# Substitutions in a nanobody directed at an anti-sigma factor antagonist

Target, an anti-sigma factor antagonist from Thermomonosporaceae: MTQMAASLEEAPQGRLRIHTEYAASCAVLHVHGEIDVLTADVLRERAASAAAPLARPRLVLDLDGVSFCDSSGLNALITVWKAARSRRGDMVVARPPEVCRRILARTGLDQHIGVSPTVAHALRRIASR

Starting nanobody (VHH): EVQLLESGGGEVQPGGSLRLSCAASGFTFSSYNMSWYRQAPGKQREWVSVIFRVGFALYAESVKGRFTISRDNAKNTLYLQMSSLRAEDTAVYYCAKMARGAIDFNPGSVDYWGQGTLVTVKP

Predicted complex (target, then binder):
């Protein structure tokens, strides 16, 4: 097992936790909790920190642990995605639960941001980009 | 007080173009996702397009490729450029300030509605 915890950080009141690790020259962010107006900034800041040491940031956001995601969450995802692409990287969402998958599908955002059923699939997908 | 004032509606021939505007006041315009909705006679109000506060735009399938949503944060104004208009585009078009906590783009996810502007595409 080569996955290593880089750090654990929590949003105020413990509503969002993110565990970052590096695998295959990609940053993998394991997101747990709620992505809403109160926590979206934490997600953006952690993604920016994970991307900073990478010349071409390739980010996998593992959303399996997410229990809530609203349009503020979508704004955060879009911001992270566009920032990675502006540095010739990319972002892929892995394992979105129903709460995330529904809003991604209904808005059509999943036609623009890559979505994968597993972290392993996401890593292969973002590596070929 | 939040105000959304639409303009630019009118009558147009099939294949024509119109540009709708929505002047916004009473809130920090640049901090919110903004949408256009429309309501044809006898129909439920339906989502047409959204522009996220970060400038990314999405469209209902029925208007994709024909309509372009944009925003000018300096002028607190939302736009909808409509081209290749069809009879089925006839509706009252509403500017909408989206709730930050929206989980979909159903009408219940709208914080505030404009008064609407009528677009009529003649048969």
């Amino acid at each position: 097992m080569t996955q290593m915890a880089a750090s654990l950080e929590e949003a105020p009141q413990g509503r969002l936790r993110i565990h970052t690790e590096y695998a295959a020259s990609c940053a993998v962010l394991h997101v747990h909790g709620e992505i809403d107006v109160l926590t979206a900034d934490v997600l953006r800041e952690r993604a920016a920190s994970a991307a900073a040491p990478l010349a071409r940031p390739r980010l996998v956001l593992d959303l399996d642990g997410v229990s809530f995601c609203d349009s503020s969450g979508l704004n955060a995802l879009i911001t992270v995605w566009k920032a990675a692409r502006s540095r010739r990287g990319d972002m892929v969402v892995a394992r979105p639960p129903e709460v995330c998958r529904r809003i991604l599908a209904r808005t059509g955002l999943d036609q623009h941001i890559g979505v994968s059923p597993t972290v392993a699939h996401a890593l292969r997908r973002i590596a070929s980009r | 007080e939040v105000q959304l004032l639409e303009s630019g509606g009118g009558e147009v021939q099939p294949g024509g173009s119109l540009r709708l505007s929505c002047a916004a006041s009473g809130f920090t315009f640049s901090s919110y996702n903004m949408s256009w909705y429309r309501q044809a006679p006898g129909k439920q109000r339906e989502w047409v397009s959204v522009i996220f506060r970060v400038g990314f735009a999405l469209y209902a399938e029925s208007v994709k490729g024909r309509f372009t949503i944009s925003r000018d944060n300096a002028k607190n104004t939302l736009y909808l450029q409509m081209s290749s208009l069809r009879a089925e585009d006839t509706a009252v078009y509403y500017c909408a300030k989206m709730a930050r906590g929206a989980i979909d783009f159903n009408p219940g996810s709208v914080d505030y509605w404009g008064q609407g502007t009528l677009v009529t595409v003649k048969p």

Residues are numbered sequentially along each chain, without an antibody numbering scheme. The target site is mostly helical, spanning Ser71 to Lys82 and Ile103 to His112, with loop residues such as Val37 and Asp70 alongside. The nanobody meets it through its three binding loops, CDR1, CDR2 and CDR3.

All structures and effects on binding are computed, and none has been tested experimentally. Each design is built on and compared with the reference, the best design so far.

## CDR3 and CDR1 at target Thr107, Ser71 and Asn75

F105W raises predicted affinity sharply. In CDR3, Phe105 rests against target Thr107. Trp105 keeps that contact and adds a hydrogen bond to the Thr107 backbone, so the gain plausibly comes from the indole NH, a donor that phenylalanine lacks. Nearby packing also shifts: binder Leu58 trades target Thr107 for His112, binder Asp104 settles against target Arg106, and binder Ile103 leaves target Phe68 and Asp70. This design becomes the reference.

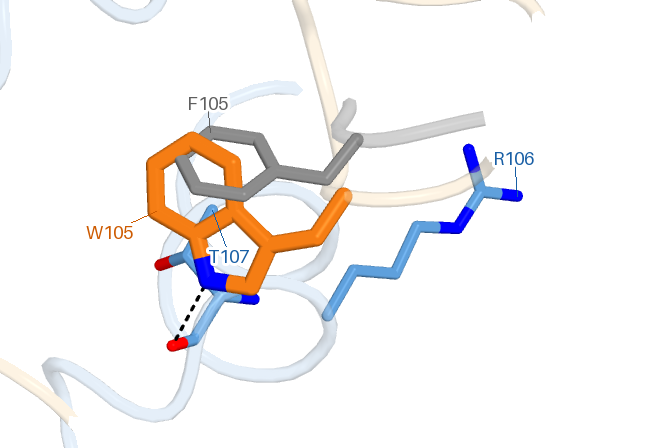
F105W beside target Arg106 and Thr107, with the old side chain in gray, the new one in orange and target residues in blue. These views use one predicted model apiece and draw its polar contacts as dashes; the text goes by what most predictions agree on, which may be fewer bonds.

A102N is strongly disfavored by the calculation. Ala102 in CDR3 forms a main-chain hydrogen bond with target Ser71, which asparagine retains while bonding further to the same serine. However, binder Ala99 loses its backbone bond to Ser71, and binder Arg100 its bond to the target Ser72 backbone. The larger side chain appears to gain its contacts at the expense of the surrounding loop.

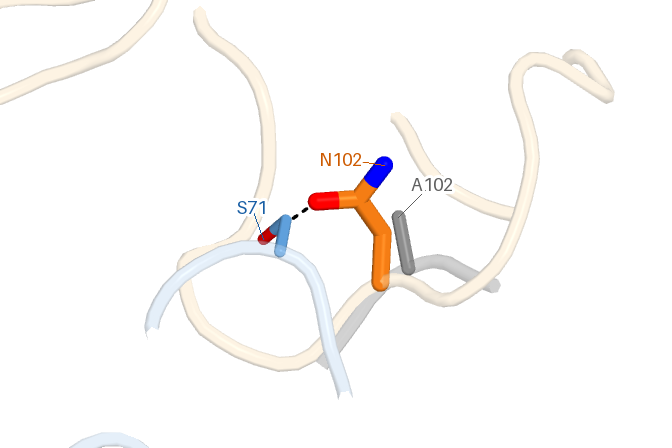
A102N with target Ser71.

With N33R+G101H, computed binding goes down steeply. In the reference, Asn33 in CDR1 hydrogen-bonds to target Asn75, while Gly101 in CDR3 only grazes target Asp70 and Ser71. The variant cannot be placed reliably on the target. Both substitutions add bulk, but their effects cannot be separated here.

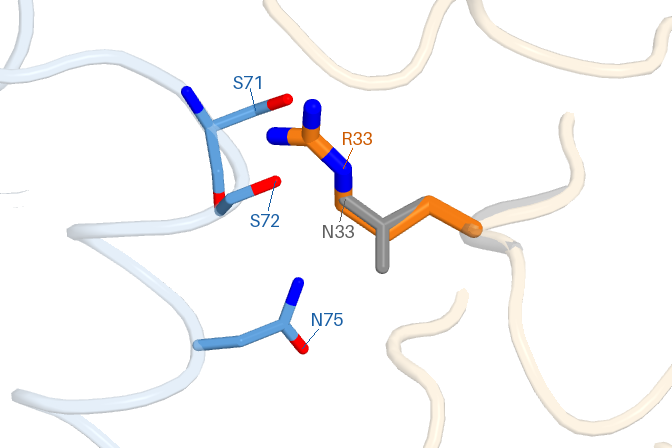
N33R, overlaid on the earlier design's pose, with target Ser71, Ser72 and Asn75.

G101F makes the modelled interaction much weaker. Phenylalanine, like glycine, has only marginal contact with target Asp70 and Ser71, so the contacts do not explain the loss. One possibility is that CDR3 needs a backbone conformation that glycine adopts more easily.

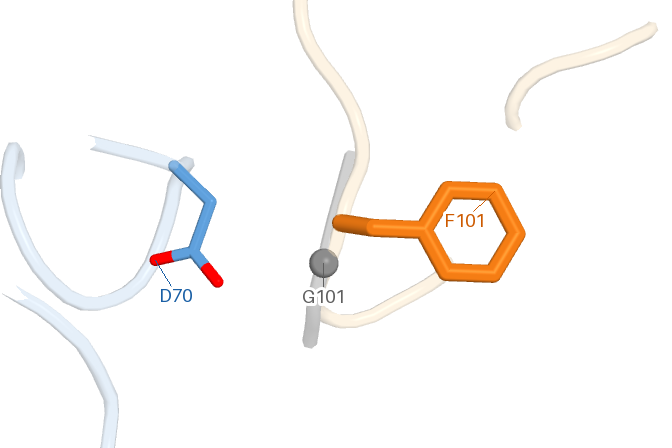
G101F near target Asp70.

R100L leaves predicted affinity essentially unchanged and is not carried forward. Leucine gives up the packing of binder Arg100 against target Val37 but preserves the backbone hydrogen bonds to target Ser71 and Ser72. This CDR3 position seems to contribute mainly through its main chain.

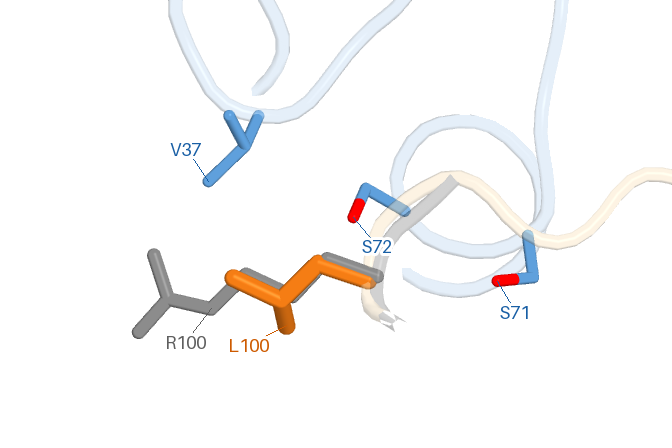
R100L with target Val37, Ser71 and Ser72.

## CDR2 along the target helix bearing Asn75 and Ile78

Predicted affinity falls sharply with F52T. The ring of binder Phe52 lies across target Leu74, Asn75 and Ile78, and with threonine the calculation finds no dependable binding mode. A short, partly polar side chain probably cannot cover this largely hydrophobic patch.

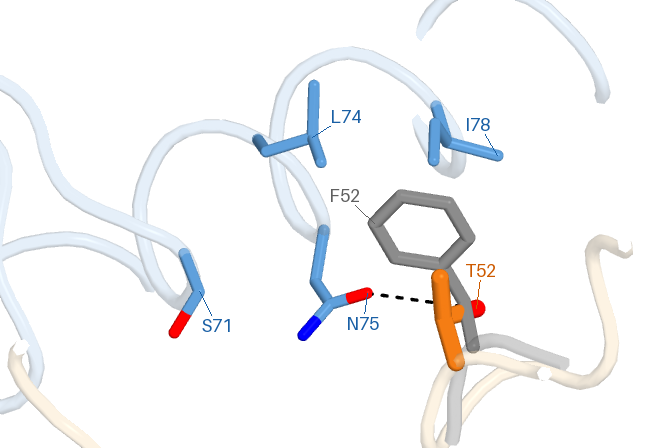
F52T with target Ser71, Leu74, Asn75 and Ile78.

R53S is favored by the calculation. Binder Arg53 contacts target Asn75 and bonds to it through the backbone, but also holds a positive charge close to target Arg44. Serine keeps the backbone bond, adds a side-chain hydrogen bond to Asn75 and removes the likely repulsion. Binder Ile103 also regains contact with target Asp70. The reference now carries F105W+R53S.

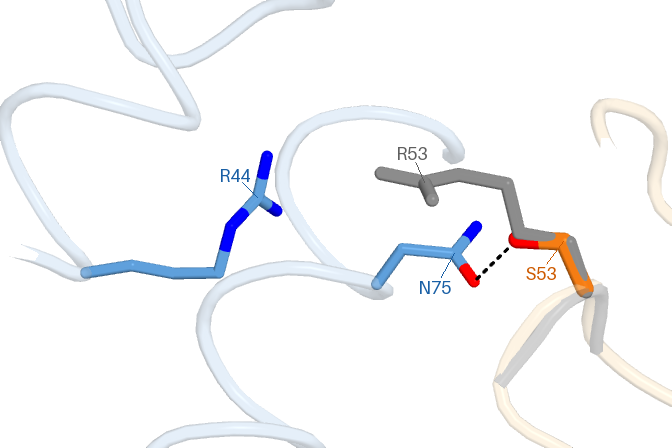
R53S with target Arg44 and Asn75.

F52H greatly weakens the modelled interaction. In place of the Phe52 contacts with target Leu74, Asn75 and Ile78, there is no well-defined complex. Histidine is aromatic but smaller and more polar, which suggests that a ring alone is insufficient on this surface.

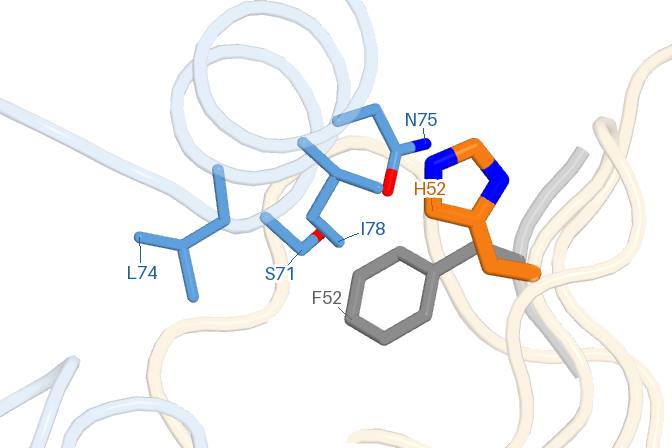
F52H with target Ser71, Leu74, Asn75 and Ile78.

For S53N, computed binding stays about level, and the reference keeps serine. Asparagine retains the backbone bond to target Asn75 without the side-chain bond, while binder framework residue Lys64 gains a hydrogen bond to target Gln111. Since both neutral residues perform similarly, the benefit of R53S may owe more to removing arginine than to the serine hydroxyl.

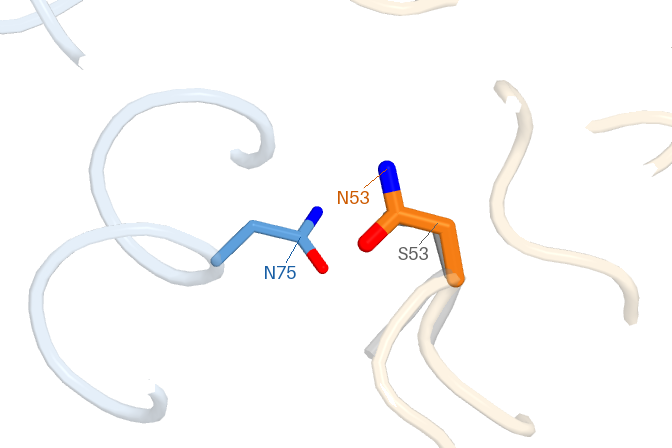
S53N with target Asn75.

F52L lowers predicted affinity. Where phenylalanine covers target Leu74, Asn75 and Ile78, leucine only skims the latter two, and binder Arg100 loses its bond to the target Ser72 backbone. The bond from binder Lys64 to target Gln111 appears here too. Together with the threonine and histidine variants, this suggests that position 52 needs both hydrophobicity and the reach of a broad ring.

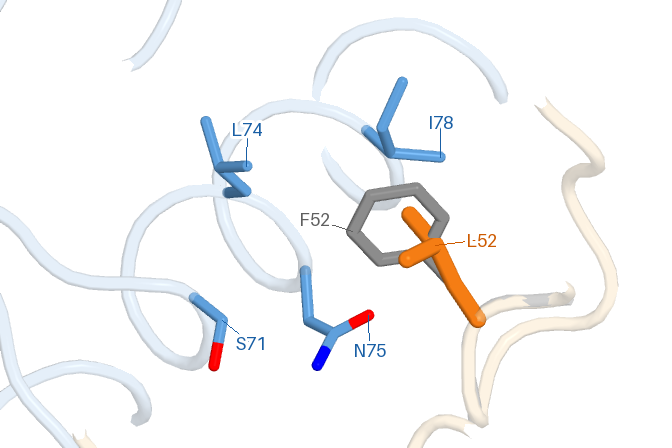
F52L with target Ser71, Leu74, Asn75 and Ile78.

The calculation disfavors V54T. Binder Val54 sits against target Asn75 and Ile78, with backbone hydrogen bonds to target Asn75 and Lys82. Threonine retains only the Ile78 contact. The two side chains are similar in shape, so exchanging a methyl for a hydroxyl probably disturbs how the loop seats on the helix.

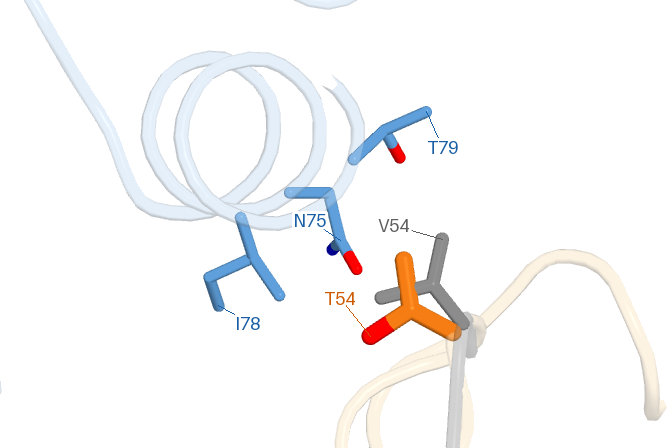
V54T with target Asn75, Ile78 and Thr79.

## The binding loops across both target segments

S53G+W105F sends computed binding far down. The pair removes the hydroxyl that bonds to target Asn75 and the indole that bonds to the target Thr107 backbone, and no reliable complex is obtained. The earlier F105W result implicates the loss of tryptophan. Glycine may also loosen CDR2, but it is not tested alone.

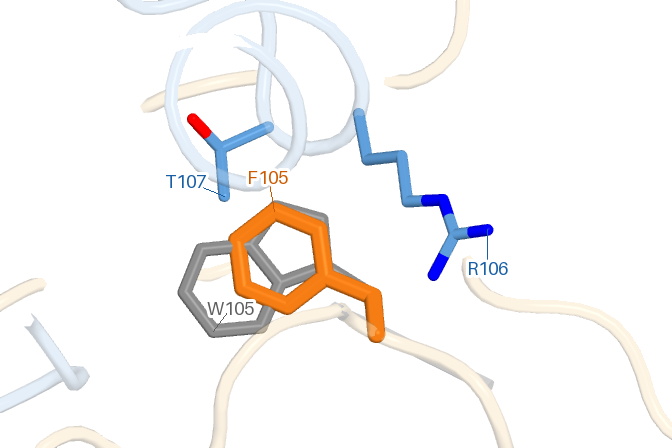
W105F with target Arg106 and Thr107.

With G55D+A99S, the modelled interaction gets stronger. Gly55 in CDR2 has no persistent target contact, whereas Asp55 bonds through its backbone to target Lys82. In CDR3, the faint contact of Ala99 with target Ser71 becomes a backbone hydrogen bond from Ser99. Elsewhere, binder Lys64 bonds to target Gln111, and binder Ile103 loses contact with target Ile103. The substitutions may act by adjusting loop geometry, though neither can be credited individually. Both enter the reference.

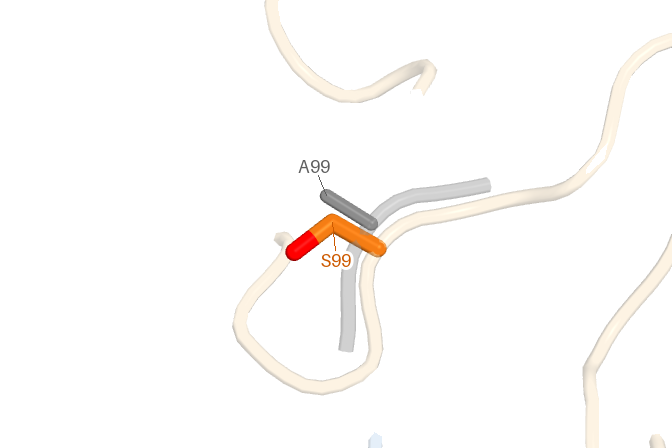
A99S, with no target residue near enough to be drawn.

W105N causes a large fall in predicted affinity. Binder Trp105 both covers target Thr107 and bonds to its backbone, whereas the asparagine variant has no trustworthy placement. Asparagine can also donate a hydrogen bond, so the size and aromatic surface of tryptophan probably matter as well.

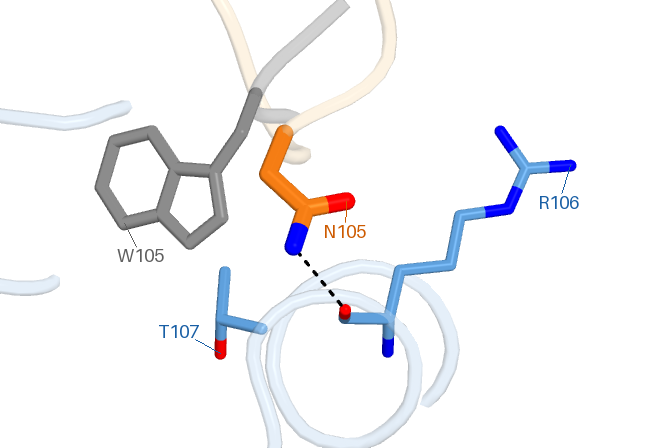
W105N with target Arg106 and Thr107.

Computed binding goes down with R100H+A102S. Binder His100 reproduces the arginine's contacts with target Val37, Ser71 and Ser72. Binder Ser102 keeps the main-chain pairing with Ser71 but exchanges another backbone bond for one from its hydroxyl. These small differences do not clearly explain the loss. The single substitutions R100L and A102N hint that position 102 is the more sensitive, although this pair does not establish it.

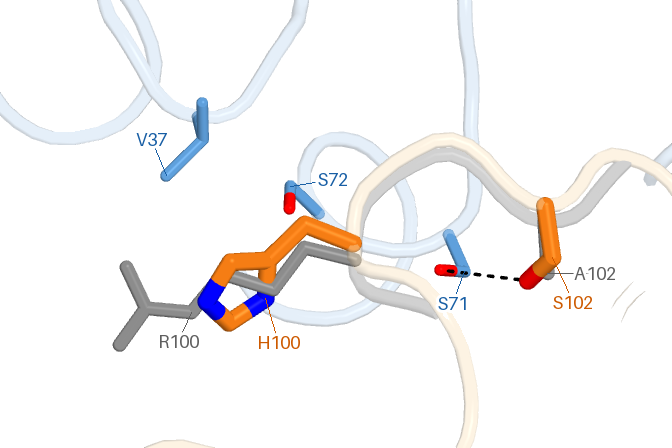
R100H+A102S with target Val37, Ser71 and Ser72.

F56N is heavily disfavored by the calculation. Phe56 in CDR2 nestles among target Ile78, Trp81, Leu109 and His112, bridging the two segments of the site. With asparagine, the binding mode becomes uncertain, presumably because a small amide cannot fill this mostly nonpolar pocket.

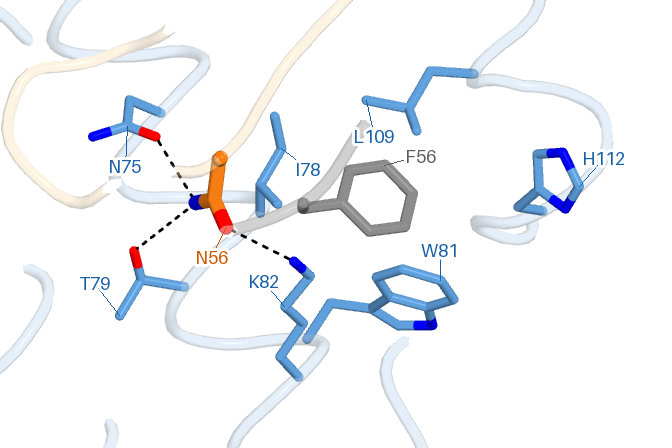
F56N with surrounding target residues, including Ile78, Trp81, Leu109 and His112.

The modelled interaction gets much weaker with N33H. Histidine replaces the hydrogen bond from binder Asn33 to target Asn75 with packing against target Ser71 and a bond to its backbone. Binder Val54 gains contact with Asn75, but binder Phe52 loses it, and the backbone bonds from binder Asp55 and Ser99 to target Lys82 and Ser71 disappear. The bulkier residue seems to displace the neighboring loops.

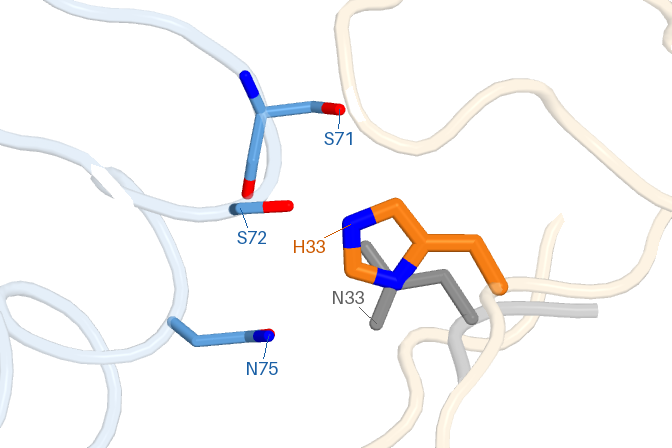
N33H with target Ser71, Ser72 and Asn75.

## The interface as a whole

The best design carries R53S+G55D+A99S+F105W. Its complex is modelled with confidence, and its predicted affinity is far above that of the start.

Final sequence: EVQLLESGGGEVQPGGSLRLSCAASGFTFSSYNMSWYRQAPGKQREWVSVIFSVDFALYAESVKGRFTISRDNAKNTLYLQMSSLRAEDTAVYYCAKMSRGAIDWNPGSVDYWGQGTLVTVKP

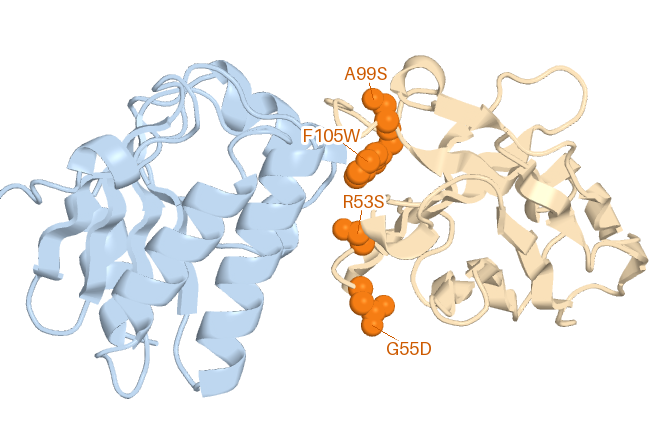
The final complex, with the target in pale blue, the binder in pale orange and side chains that differ from the start as orange spheres.

The predictions favor a binder with three aromatic anchors: Phe52 on target Asn75 and Ile78, Phe56 in the pocket by target Trp81 and Leu109, and Trp105 on target Thr107, where it also bonds to the backbone. Around these, they favor binder Asn33 as a hydrogen-bond partner for target Asn75, a small neutral polar residue such as serine or asparagine at position 53, and nonpolar valine at 54. Binder Asp55 and Ser99 are supported as a pair.

At target Ser71 and Ser72, the favored contacts come from the CDR3 backbone, with glycine at 101 and alanine at 102, while position 100 accepts arginine or leucine. The calculations argue against smaller or more polar anchors, positive charge near target Arg44, and added bulk at binder positions 33, 101 and 102, even when the new side chain forms a hydrogen bond of its own.